Antibody Fv variants against an AlpA family transcriptional regulator

Target, an AlpA family transcriptional regulator from Hyphomicrobiales: MPRTSGRIETISWVPRGLCKEEAAYYIGVGTTKFDELVADRRMPRGKKIDGRIVWDRVQLDMAFSDLAEAGENAIDAALRKAG

Starting Fv: VH: EVQLVESGGGLVQPGGSLRLSCAASGFTFSDYDMNWVRQAPGKGLEWVGEIQEKYHDYTTHYAESVKGRFTISRDDSKNSLYLQMNSLKTEDTAVYYCARFPYPDGFTTDPEYRVAPWGQGTTVTVSS VL: DIVMTQTPLSLSVTPGQPASISCKSSQSLLLSFAPTPLNWVLQKPGQSPQRLIYEVSKRDSGVPDRFSGSGSGTDFTLKISRVEAEDVGVYYCMQQGLHSTFGQGTKLEIK

Binder residues carry the prefix H: or L: for the heavy or light chain, and target residues have none. Numbering is sequential along each chain, not by an antibody scheme.

The site combined charged and nonpolar surfaces. In the starting model, Arg41 and Arg45 formed salt bridges with H:Glu50 and H:Asp33, respectively, and H:Tyr103 lay against both arginines. CDR-H2 reached Ala39, Lys48 and Ile53, while CDR-L1 met Pro44 and the helix bearing Gln59, Met62, Ala63 and Asp66. All structures and effects on binding described here were predicted computationally, not measured.

Trial 1, H:Y55D, left predicted affinity about the same. In CDR-H2, the tyrosine had rested on Lys48 and Ile53. Aspartate kept both contacts and added a salt bridge to Lys48, while the pose shifted and the backbone of L:Gln96 gained a hydrogen bond to Arg41. These gains may have merely offset the loss of the ring. The parent sequence, meaning the best design so far, was unchanged.

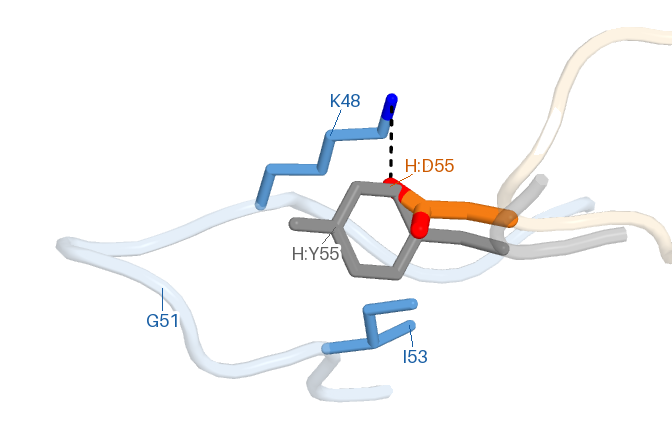
H:Y55D beside Lys48 and Ile53, with the old side chain gray, the new one orange and target residues blue. Here and below, any dashes link polar atoms that lie close in one sampled model; the text goes by what most predictions agree on, which may be fewer bonds.

In trial 2, L:Q27N was predicted to be tolerated, without benefit, and was not kept. This CDR-L1 glutamine had only grazed Ala74 and Ala78, and the shorter asparagine made no stable contact, so there was probably little to lose.

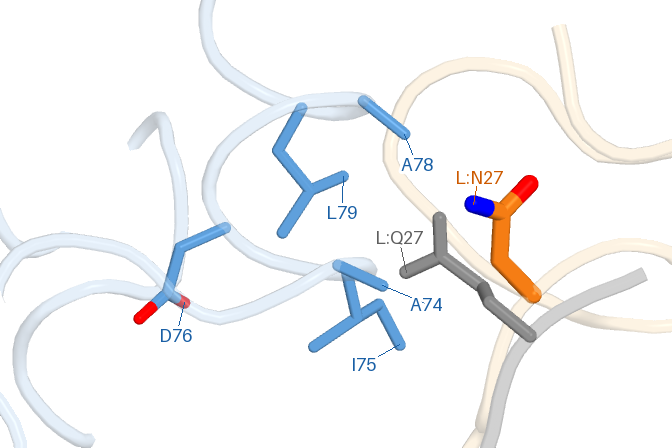
L:Q27N with target residues Ala74, Ile75 and Ala78.

Trial 3, H:F107Y, was computed to be neutral and was set aside. The CDR-H3 phenylalanine had leaned on Gln59, whereas tyrosine lay against Lys47. Either ring found a partner, and the added hydroxyl offered no evident advantage.

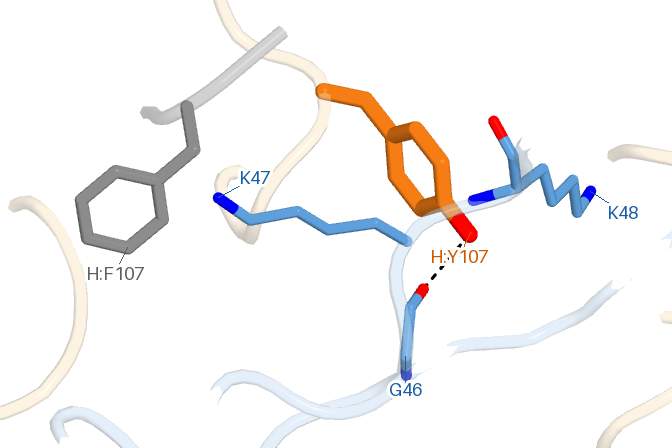
H:F107Y near Gly46, Lys47 and Lys48, with the old binder overlaid on the new pose.

Trial 4 combined H:D31F with L:F33N and was expected to reduce affinity. H:Asp31, in CDR-H1, had hydrogen-bonded to Lys48 through its backbone. L:Phe33, in CDR-L1, had covered Pro44 and Ala63 while its backbone bonded to Gln59. The variant could not be placed reliably on the target and was dropped. A small polar amide plausibly suited that nonpolar patch poorly, but either mutation could have been responsible.

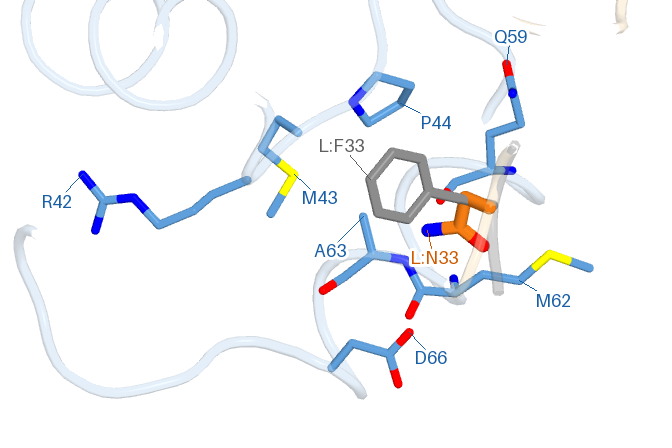
L:F33N near Pro44, Gln59 and Ala63, with the variant overlaid on the earlier design's pose.

L:F33P, in trial 5, came out behind in the prediction and was also dropped. Its binding position was uncertain, so no new contacts could be assigned. Proline removes the ring that met Pro44 and Ala63, restricts the loop and lacks a backbone NH, which might have affected the bond to Gln59. Lost aromatic packing would fit both replacements at this position.

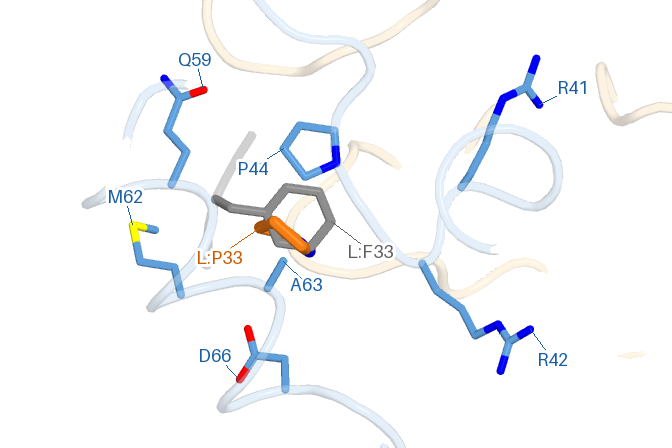
L:F33P with target residues Pro44, Gln59, Met62 and Ala63.

Trial 6, H:E53Q, made no appreciable difference to predicted affinity, and glutamate stayed. This CDR-H2 residue had lightly brushed Arg45 and Lys48, and glutamine brushed only Arg45. The charge apparently contributed little in that pose.

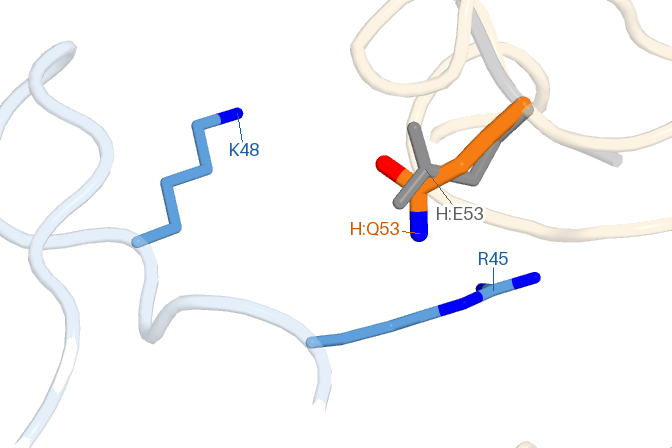
H:E53Q beside Arg45 and Lys48.

Trial 7 paired H:Y55D with L:L31W and came out level with the parent sequence in the prediction. H:Asp55 again added a salt bridge to Lys48 while touching Ile53, and the bond from L:Gln96 to Arg41 reappeared. In CDR-L1, leucine had only skimmed Ile75, whereas tryptophan settled against Arg41. The extra contacts brought no computed gain, and neither mutation was kept.

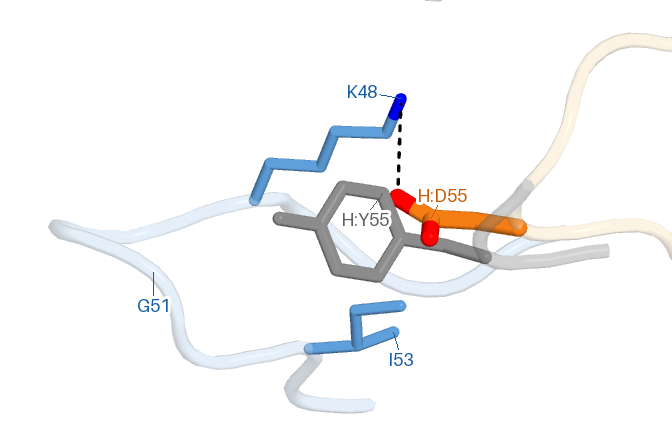
H:Y55D with target residues Lys48, Gly51 and Ile53.

In trial 8, H:D33N with H:Y103P was predicted to be severely damaging. No reliable arrangement of the complex emerged, and the pair was rejected. Asparagine removed the CDR-H1 charge that had paired with Arg45, and proline removed the CDR-H3 ring that had lain against Arg41 and Arg45. Arginine suits both carboxylates and aromatic faces, so losing these partners together was a likely cause, although their shares could not be separated.

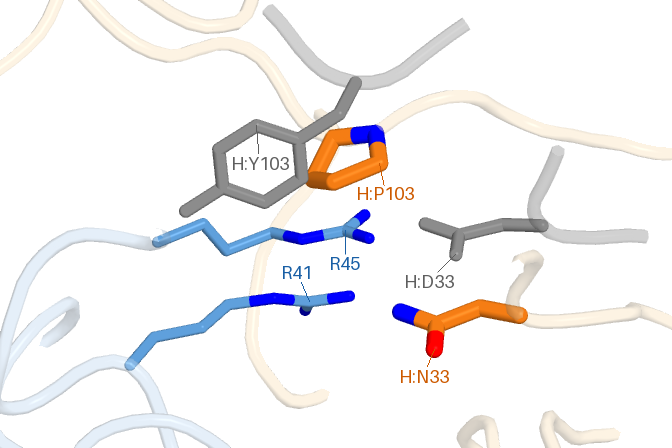
H:Y103P and H:D33N beside Arg41 and Arg45.

Trial 9, H:Y55V, was predicted to be tolerated but no better, leaving the parent sequence in place. Valine held on to Ile53 and gave up Lys48, and L:Gln96 again bonded to Arg41. Together with the aspartate result, this suggested that the position did not need a ring.

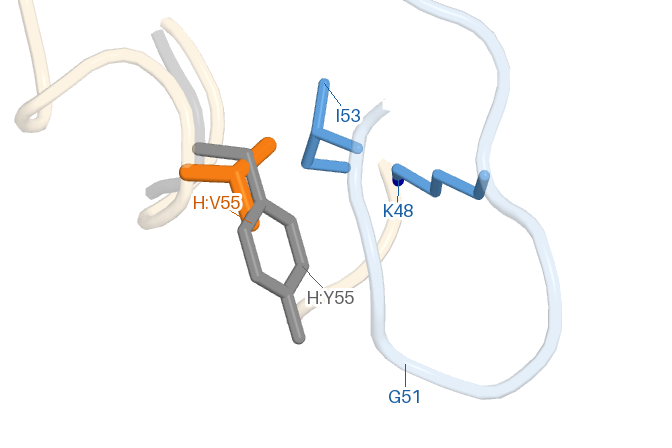
H:Y55V near Lys48, Gly51 and Ile53.

Trial 10, H:H56Y, was expected to enhance affinity and became the parent sequence. The CDR-H2 histidine had contacted Arg45 alone. Tyrosine kept that contact, reached Val38 and hydrogen-bonded to the backbone of Gly46. The pose shifted, and H:Tyr55 also met Trp55. The longer side chain probably helped by offering both a broader packing surface and a hydroxyl able to reach the target's main chain.

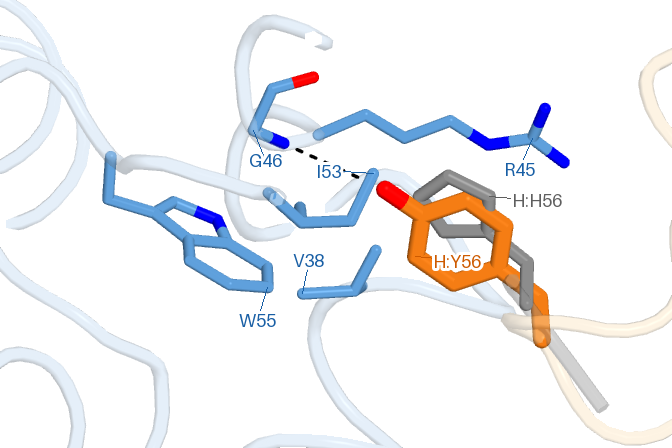
H:H56Y among Val38, Arg45, Gly46 and Trp55.

With L:L30F in trial 11, predicted affinity was essentially unchanged, and leucine was retained. It had touched Gly83 at the target's C-terminus, while phenylalanine found no lasting partner. That CDR-L1 contact therefore seemed dispensable.

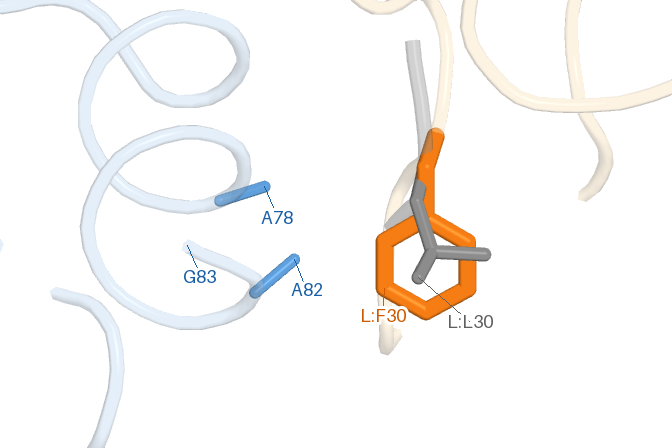
L:L30F with target residues Ala78, Ala82 and Gly83.

Trial 12, L:L31M, was computed to be neutral and was not adopted. Leucine had made only glancing contact with Ala78, and methionine made none consistently. H:Tyr55 also lost Trp55, which suggested that this contact had mattered little to the gain in trial 10.

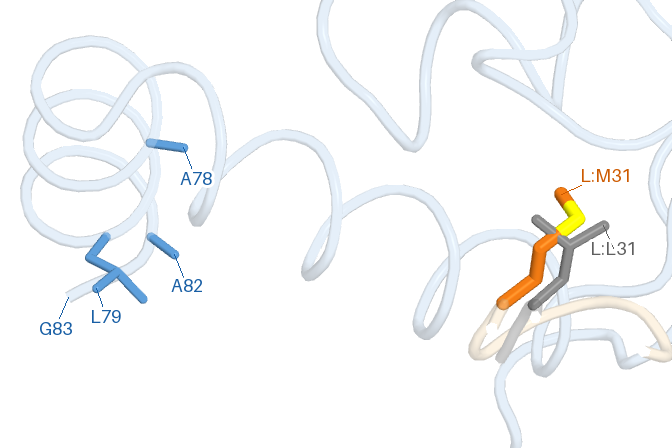
L:L31M with target residues Ala78, Leu79 and Ala82.

In trial 13, H:D57N was computed to be favorable and was carried forward. The CDR-H2 aspartate had sat close to Asp35 on a target helix, bringing negative charges together. Asparagine, similar in size but uncharged, made only slight contact with Asp35. The benefit most likely came from relieving repulsion, which requires no new bond.

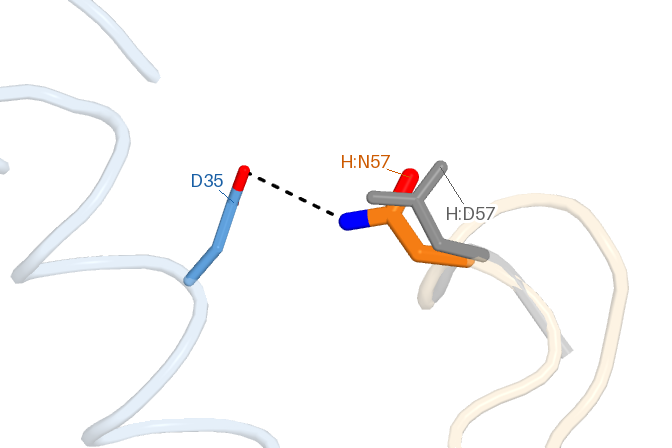
H:D57N beside Asp35.

Trial 14, L:L98A, was predicted to be advantageous and joined the parent sequence. Leucine and alanine both rested against Asp40 from CDR-L3. Elsewhere, H:Tyr55 gained contact with Lys48 and lost contacts with Lys20 and Trp55. These changes did not clearly explain the result, though a smaller nonpolar group may have fitted more easily beside the charged Asp40.

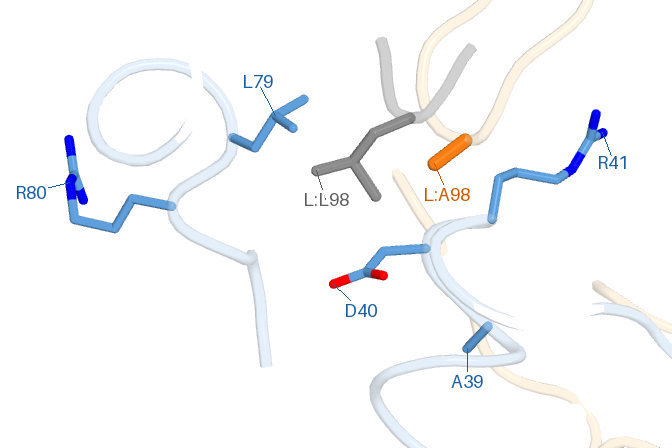
L:L98A near Ala39, Asp40 and Arg41.

Trial 15 combined H:Y55D with L:L31R, and predicted affinity was higher, so both were kept. H:Asp55 replaced the tyrosine's packing against Lys48 with a salt bridge and still touched Ile53, while H:Asp31 lost its salt bridge and backbone hydrogen bond to Lys48. L:Leu31 had grazed Asp66, and arginine grazed both Asp66 and Arg41. Better charge matching near Lys48 or Asp66 may have helped. H:Y55D had been neutral in an earlier parent sequence and L:L31R was never tried alone, so neither could be given the credit.

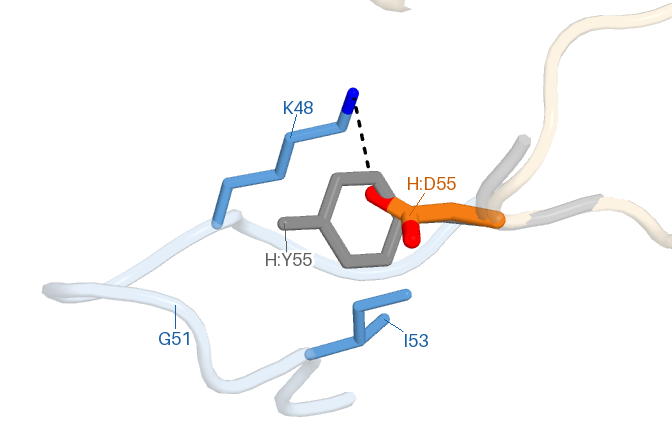
H:Y55D alongside Lys48, Gly51 and Ile53.

The best design overall came from trial 15 and carried H:Y55D, H:H56Y, H:D57N, L:L31R and L:L98A. It came out far ahead of the start in the prediction, with a confidently modelled interface.

Final Fv: VH: EVQLVESGGGLVQPGGSLRLSCAASGFTFSDYDMNWVRQAPGKGLEWVGEIQEKDYNYTTHYAESVKGRFTISRDDSKNSLYLQMNSLKTEDTAVYYCARFPYPDGFTTDPEYRVAPWGQGTTVTVSS VL: DIVMTQTPLSLSVTPGQPASISCKSSQSLLRSFAPTPLNWVLQKPGQSPQRLIYEVSKRDSGVPDRFSGSGSGTDFTLKISRVEAEDVGVYYCMQQGAHSTFGQGTKLEIK

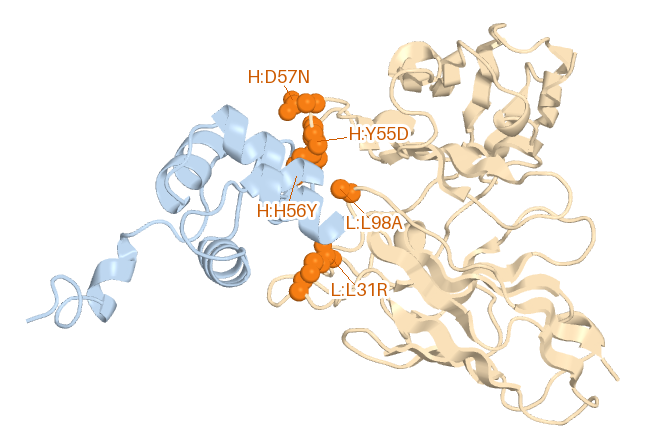
The whole final complex, with the target pale blue, the binder pale orange and side chains that differ from the start as orange spheres.

Against this target, the predictions favored acidic and aromatic side chains around Arg41, Arg45 and Lys48. In the final model, H:Asp33, H:Glu50, H:Glu53 and H:Asp55 supplied the salt bridges, although H:53 and H:55 had tolerated uncharged residues earlier. H:Tyr103 covered both arginines, and tyrosine at H:56 linked Val38, Arg45 and the Gly46 backbone. On the light chain, the predictions favored phenylalanine at L:33, against Pro44, Met62 and Ala63, and alanine over leucine at L:98, beside Asp40. Hydrogen bonds from H:Gln52 to Ala39, L:Ser32 to Met62 and Asp66, and L:Gly97 to Arg41 were present at both start and finish, but were not tested by mutation.

The predictions argued against a negative charge at H:57 facing Asp35, proline at L:33, and removing the H:33 acid and H:103 ring together. Mutations at L:27, L:30 and L:31 that disturbed contacts with the target's C-terminal stretch made little computed difference.